# An antibody Fv against a PTS EIIB type-3 domain

The target is a PTS EIIB type-3 domain-containing protein from Weissella kandleri. Its site combines helical surfaces with a loop and a short strand, offering acidic side chains, hydrophobic patches and accessible backbone.

Target sequence: MADQRVMLVGVPGLSTTLFMEDLKSTAKQQGHFYEISIVSTDQLADALSDVQPEVVLALPMVAYQWDTINQVLDQHDLPGALLDMHEFGNIQQEKLVNLIENLTA

Starting Fv: VH: EVQLQQSGPELVKPGASVKISCKASGYYFIHFYINWVKQSHGKSLEWIGNIYPYSGKTSYNQKFKGKATLTVDKSSTTAYMELRSLTSEDSAVYYCTRGIKRRRSLAYWGQGTTLTVSS VL: DIVMTQSHKFMSTSVGDRVSITCKASQDVSKYLAWYQQKPGQSPKLLIYSASNRYTGVPDRFTGSGSGTDFTFTISSVQAEDLAVYYCQQSNSDPWTFGGGTKLEIK

A model of the two together, with the target as the first chain:
Amino acid sequence: MADQRVMLVGVPGLSTTLFMEDLKSTAKQQGHFYEISIVSTDQLADALSDVQPEVVLALPMVAYQWDTINQVLDQHDLPGALLDMHEFGNIQQEKLVNLIENLTA
Amino acid sequence: EVQLQQSGPELVKPGASVKISCKASGYYFIHFYINWVKQSHGKSLEWIGNIYPYSGKTSYNQKFKGKATLTVDKSSTTAYMELRSLTSEDSAVYYCTRGIKRRRSLAYWGQGTTLTVSS
Amino acid sequence: DIVMTQSHKFMSTSVGDRVSITCKASQDVSKYLAWYQQKPGQSPKLLIYSASNRYTGVPDRFTGSGSGTDFTFTISSVQAEDLAVYYCQQSNSDPWTFGGGTKLEIK
């Protein structure tokens, strides 16, 4: 098994903290060890060179910035996806772990 | 396990149009660009353009604007390239490809579709 | 468009020899340079990406080097199965462009 560096684009807060904890726990149950960070859309480009994640996930609260986020992902040739409210607020995070693993395969 | 399966060879007359398909499997189709590449008989490779299936956004090599149209069907995980107003210069092998992570570094290639334009 | 020039269209070699294929870009393409192998009747196969990174499953006799405009692809000890055409390709700027190819023939 390999560690995965997962970067979220969103707004720090309780809901994102709980999401990050749940995702890390769910991944661990499936034998995957995630290092998860969160940045704002404005911070994304600078953070990519510093953190060097394998995958970037945009949270629903920044969905309106997805075109901007995509341009940064294109420049860095990084996999990514925009999560919907079901993926963010739903406890079905096994599907999200599968998405992350398929994006980084 | 990533596979790109292209439609079979085409023999068409000048002036016609053709639509080549590229069925993707083994990965999450909408999150990776599909590129298209032309290889003229025994010659080098030319990048035609790409499409991001999530949004349908396309980028084209200027040489192929007006000649090629790239589309996707998300539900069938299939990409399409339509070539119009065919001439003998369009006779070539056409490939669909996918990059390693997203867009660059074309690691996965379809088997190729041979197009012959003959009067 | 960025022109990718491979100075040798053909190269003839023997099994066990070291061979190097060069590729020159007409403009700076940074590290965004890939090398592909195409055997007769087959689709191209990615060997090297980002100028020097070997793709998964590619034997370590295949190496790439360079940045900017001058790139080199090397086979340290040629094998009979290395009979192919080798292409460089830049992905720094749209449209992406390929070199004309270098056909490696085994004596």

Residues are numbered sequentially along each chain, not by an antibody scheme. All structures, gains, losses and neutral effects described here are computed estimates, not measurements.

Initially, heavy CDR-H1 meets target Asp74, Ala81, Leu99 and Leu103, CDR-H2 rests on Trp66 and Asn70, and the basic CDR-H3 engages the stretch from Asn70 to Pro79. Each mutant is built on and compared with the running best, at first the starting Fv.

## Heavy R102G

With heavy R102G, predicted affinity is far lower. The arginine forms a salt bridge with target Asp74, hydrogen-bonds to Asn70 and lies against Leu73 and Leu78. Glycine supplies neither charge nor side-chain packing, which probably explains why no reliable binding mode emerges.

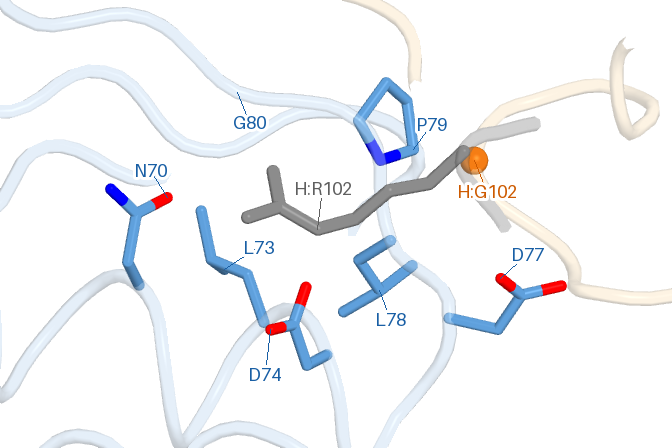
Heavy R102G overlaid on the earlier pose near target Asn70, Leu73, Asp74 and Leu78, with the old side chain gray, the new residue orange and the target blue. In every panel, a dashed line is a polar contact in that particular model; some don't hold up in repeat predictions, and the text doesn't count them.

## Heavy Y33R/R102Q

The calculation strongly disfavors heavy Y33R/R102Q. Both original residues engage target Asp74, the tyrosine by a hydrogen bond and the arginine by a salt bridge. The mutant cannot be placed with confidence, suggesting that a positive charge at heavy position 33 does not replace this arrangement.

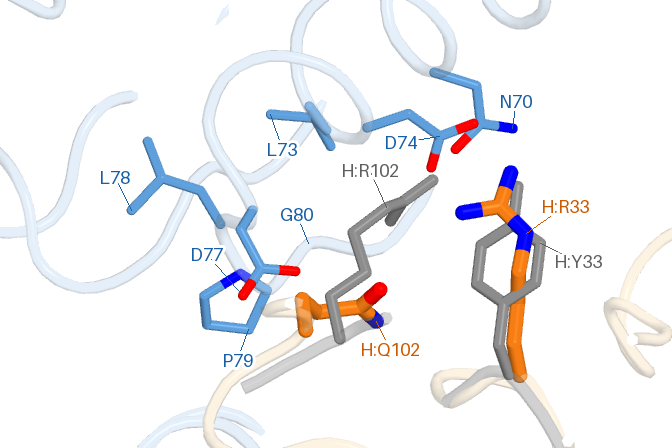
Heavy Y33R/R102Q overlaid on the earlier pose, beside target Asn70, Asp74 and Leu78.

## Heavy K101R

Heavy K101R leaves predicted affinity about the same. Lysine rests against target Pro79, whereas arginine hydrogen-bonds to the Asp77 backbone. With the charge preserved, this looks like an even exchange of contacts, and lysine is kept.

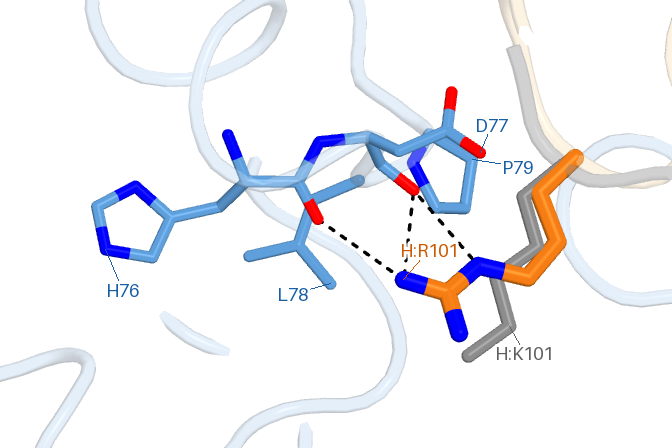
Heavy K101R beside target His76, Asp77, Leu78 and Pro79.

## Heavy Y33W

The heavy Y33W mutant is much less likely to bind, by the model. Tyrosine both touches and hydrogen-bonds to target Asp74; with tryptophan, the complex is uncertain. The larger indole may be unable to put its donor where the tyrosine hydroxyl sits.

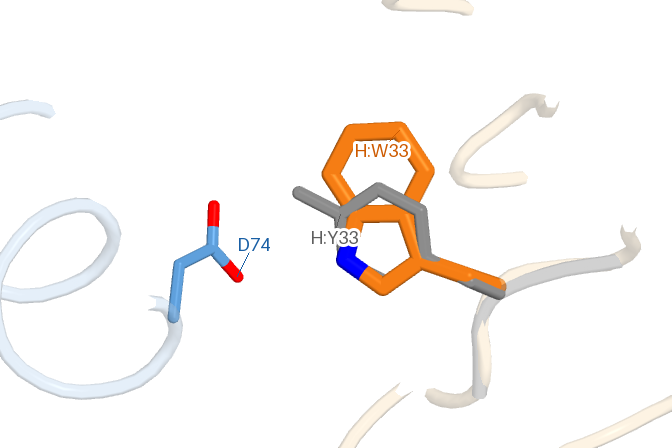
Heavy Y33W superimposed on the earlier pose at target Asp74.

## Heavy H31Y

Heavy H31Y greatly improves the modelled interface and becomes the running best. Histidine at this CDR-H1 position contacts only target Ala81. Tyrosine also covers Trp66 and Gly80 and hydrogen-bonds to the Leu82 backbone. Its longer reach appears to suit the strand, providing a ring for packing and a hydroxyl for the main chain.

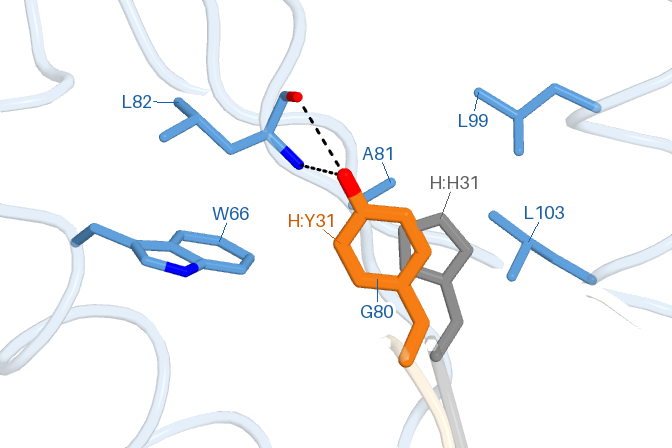
Heavy H31Y with target Trp66, Gly80, Ala81 and Leu82.

## Heavy Y33N/R102Y

Predicted affinity falls steeply with heavy Y33N/R102Y. In the running best, heavy Tyr33 and Arg102 converge on target Asp74, and the arginine also bonds to both the side chain and backbone of Asn70. The mutant has no dependable pose. A short amide and a neutral ring probably cannot rebuild that network, though their separate costs are unknown.

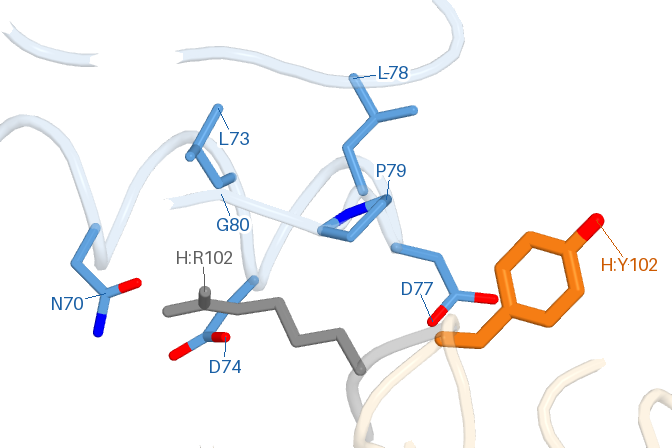
Heavy R102Y among target Asn70, Leu73, Asp74 and Leu78.

## Heavy Y27R

Heavy Y27R is disfavored by the calculation. Neither residue holds a lasting contact with the target, yet heavy Arg103 loses its hydrogen bond to the target Asp74 backbone. An indirect effect on loop shape is possible, but the local contacts do not explain the result.

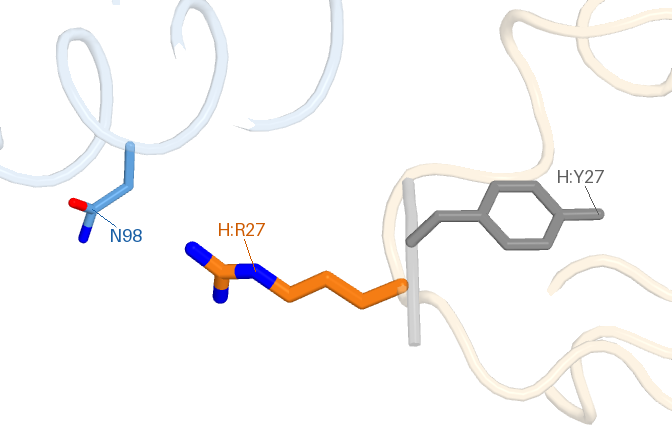
Heavy Y27R near target Asn98, with the old binder overlaid on the new pose.

## Heavy Y31F/R104K

With heavy Y31F/R104K, the modelled interface deteriorates sharply. Phenylalanine retains target Ala81 but loses Trp66, Gly80 and the bond to the Leu82 backbone, while lysine preserves the arginine's contacts with Asp77. Elsewhere, heavy Tyr54 gains contact with target Leu82, and heavy Arg103 loses its bond to target Asp74. The missing hydroxyl is the likelier cause, although the pair does not isolate it.

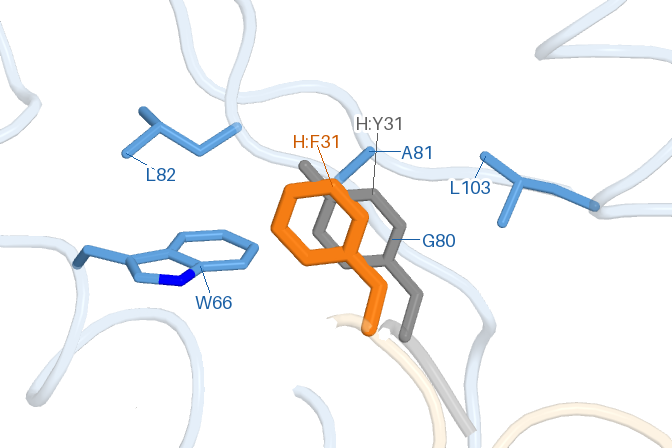
Heavy Y31F facing target Trp66, Gly80, Ala81 and Leu82.

## Heavy Y28G

Heavy Y28G lowers predicted affinity. The tyrosine lies against the target helix at Leu99 and Asn102, while glycine makes no persistent contact. The bond from heavy Arg103 to the target Asp74 backbone also disappears. Lost packing and a more flexible CDR-H1 could both contribute.

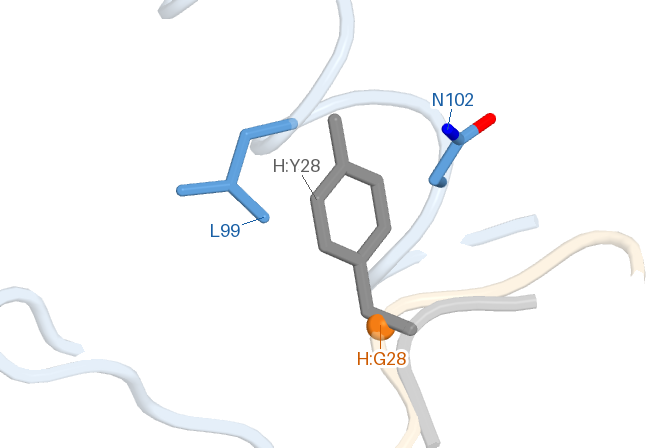
Heavy Y28G beside target Leu99 and Asn102.

## Heavy R103S

By the model, the heavy R103S mutant is less likely to bind. Serine keeps the main-chain hydrogen bond to target Asp77 and adds one from its side chain, but gives up the arginine's bond to the Asp74 backbone. The new bond apparently does not make up for lost reach and positive charge beside these aspartates.

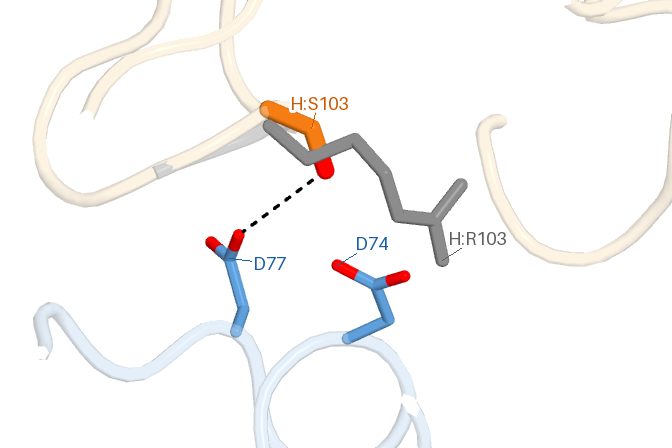
Heavy R103S with target Asp74 and Asp77.

## Heavy Y52N

The calculation is essentially indifferent to heavy Y52N. Tyrosine leans on target Asn70, whereas the shorter asparagine has no stable partner on the target. This CDR-H2 contact therefore seems to contribute little, and the running best retains tyrosine.

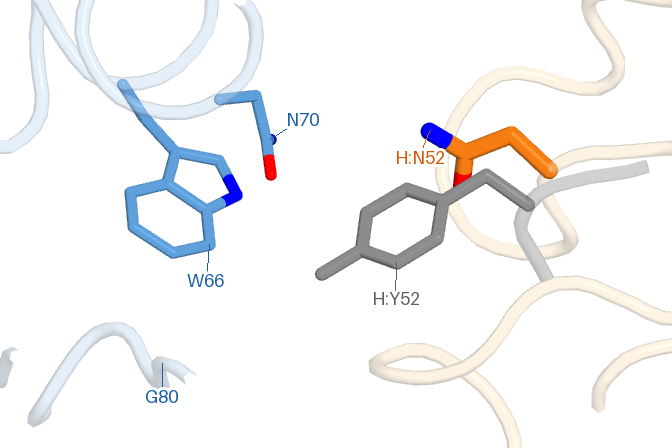
Heavy Y52N near target Trp66, Asn70 and Gly80.

## Heavy Y54F/S55N

Predicted affinity is higher with heavy Y54F/S55N, and both changes join heavy H31Y in the running best. Phenylalanine keeps the tyrosine's contact with target Trp66 and adds Leu82. Asparagine only grazes target Asp67, where serine has no lasting contact. A less polar ring plausibly suits the hydrophobic patch, but neither change is tested alone.

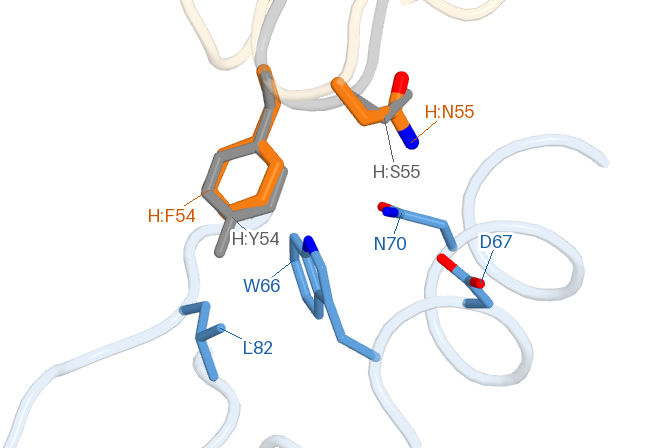
Heavy Y54F/S55N with target Trp66, Asp67, Asn70 and Leu82.

## Heavy K101R/S105E

The modelled interface deteriorates with heavy K101R/S105E. Arginine replaces the lysine's glancing contacts along the target loop with a bond to the Asp77 backbone. Glutamate, replacing a serine with no regular target contact, brings negative charge close to that same aspartate. Since heavy K101R alone is neutral in the starting Fv, repulsion is the likely explanation.

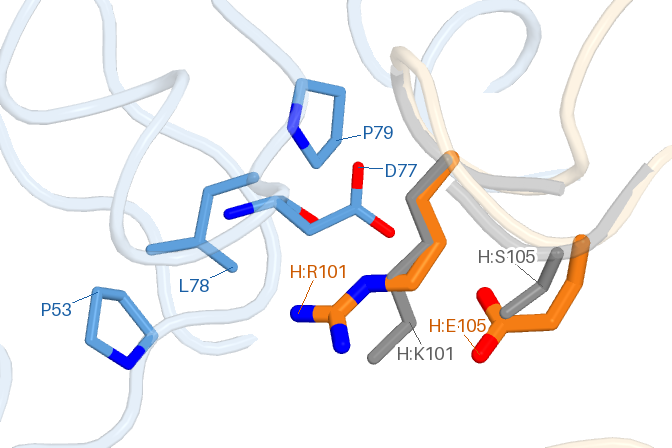
Heavy K101R/S105E beside target Asp77, Leu78 and Pro79.

## Heavy Y31R/R104P

Heavy Y31R/R104P is strongly disfavored by the calculation, and no convincing complex forms. The first change removes the ring fitted against the target strand. The second removes an arginine that bonds to the backbone of target Gln75 and, through its own main chain, to Asp77. Proline lacks an amide hydrogen and restricts loop shape, so either change could be damaging.

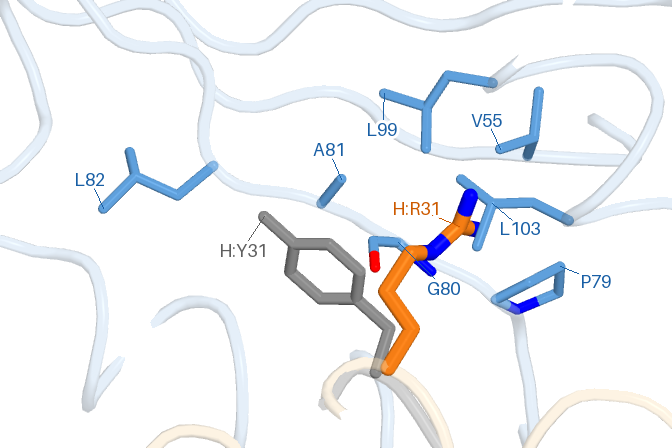
Heavy Y31R overlaid on the earlier pose, near target Gly80, Ala81, Leu82 and Leu103.

## Heavy Y31H/light Y32N

Combining heavy Y31H with light Y32N gives lower predicted affinity. Histidine still touches target Ala81 and Leu103 but loses Trp66, Gly80 and the Leu82 hydrogen bond. Heavy Arg102 also loses its bond to the target Asn70 backbone. Light position 32 has no sustained target contact in either form, so the reversion probably matters more, consistent with heavy H31Y alone.

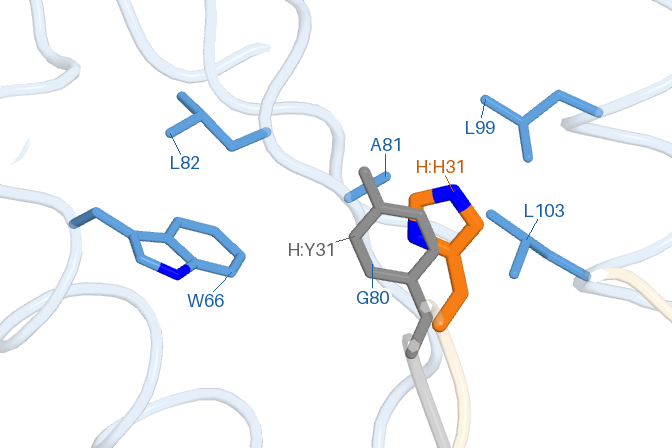
Heavy Y31H with target Trp66, Ala81, Leu82 and Leu103.

## Heavy K101R/light W96F

With heavy K101R and light W96F, the Fv is about as likely to bind, by the model. Arginine again exchanges faint loop contacts for a bond to the target Asp77 backbone, and heavy Arg103 gains packing against target Asp74. Neither aromatic residue at light position 96 steadily engages the target. The added contacts bring no evident benefit, and neither change is kept.

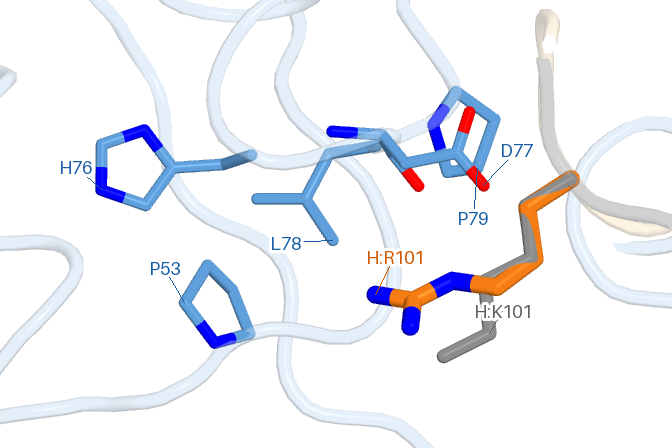
Heavy K101R near target Pro53, His76, Asp77 and Pro79.

## Heavy Y28W/F32L

Heavy Y28W/F32L makes predicted affinity much lower. Like tyrosine, tryptophan contacts target Leu99; it also reaches Lys95, and its backbone bonds to Asn102. However, leucine only brushes target Leu103, which phenylalanine packs against, and heavy Tyr31 loses that contact too. Uncovering Leu103 may outweigh the new contacts, although the bulky tryptophan could share responsibility.

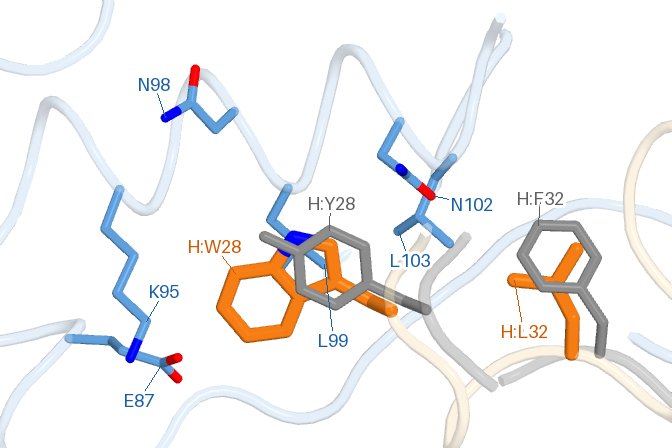
Heavy Y28W/F32L beside target Lys95, Leu99, Asn102 and Leu103.

## The resulting Fv

The overall best design carries heavy H31Y/Y54F/S55N. The calculation strongly favors it over the start, with moderate confidence in its predicted interface.

Final Fv: VH: EVQLQQSGPELVKPGASVKISCKASGYYFIYFYINWVKQSHGKSLEWIGNIYPFNGKTSYNQKFKGKATLTVDKSSTTAYMELRSLTSEDSAVYYCTRGIKRRRSLAYWGQGTTLTVSS VL: DIVMTQSHKFMSTSVGDRVSITCKASQDVSKYLAWYQQKPGQSPKLLIYSASNRYTGVPDRFTGSGSGTDFTFTISSVQAEDLAVYYCQQSNSDPWTFGGGTKLEIK

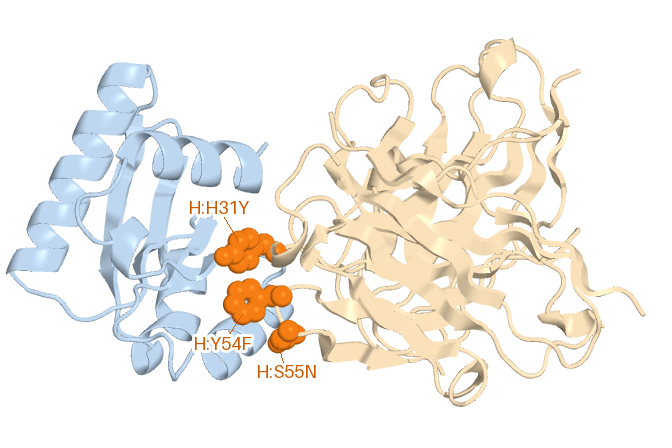
The final complex, with the target pale blue, the binder pale orange and the side chains of heavy H31Y/Y54F/S55N as orange spheres.

## What this target wants from a binder

The predictions favor a heavy-chain interface with a polar region and an aromatic one. Around target Asp74 and Asp77, they favor tyrosine at heavy position 33 and arginine at 102, whose side chain combines a salt bridge, hydrogen bonds and nonpolar packing. Heavy Arg103 and Arg104 hold target Asp77 through their backbones. Arginine is preferred to serine at heavy position 103, although its bond to target Asp74 is absent from the final model.

In the aromatic region, the clearest preference is heavy Tyr31, which packs along the target strand and bonds to the Leu82 backbone. Heavy Tyr28 and Phe32 cover target Leu99 and Leu103, while heavy Phe54, favored together with Asn55, meets target Trp66 and Leu82. Heavy position 52 tolerates asparagine, and 101 accepts lysine or arginine.

The predictions argue against disturbing the residues that grip target Asp74, placing an acid near Asp77, or stripping rings from CDR-H1, even at heavy Tyr27, which has no stable target contact.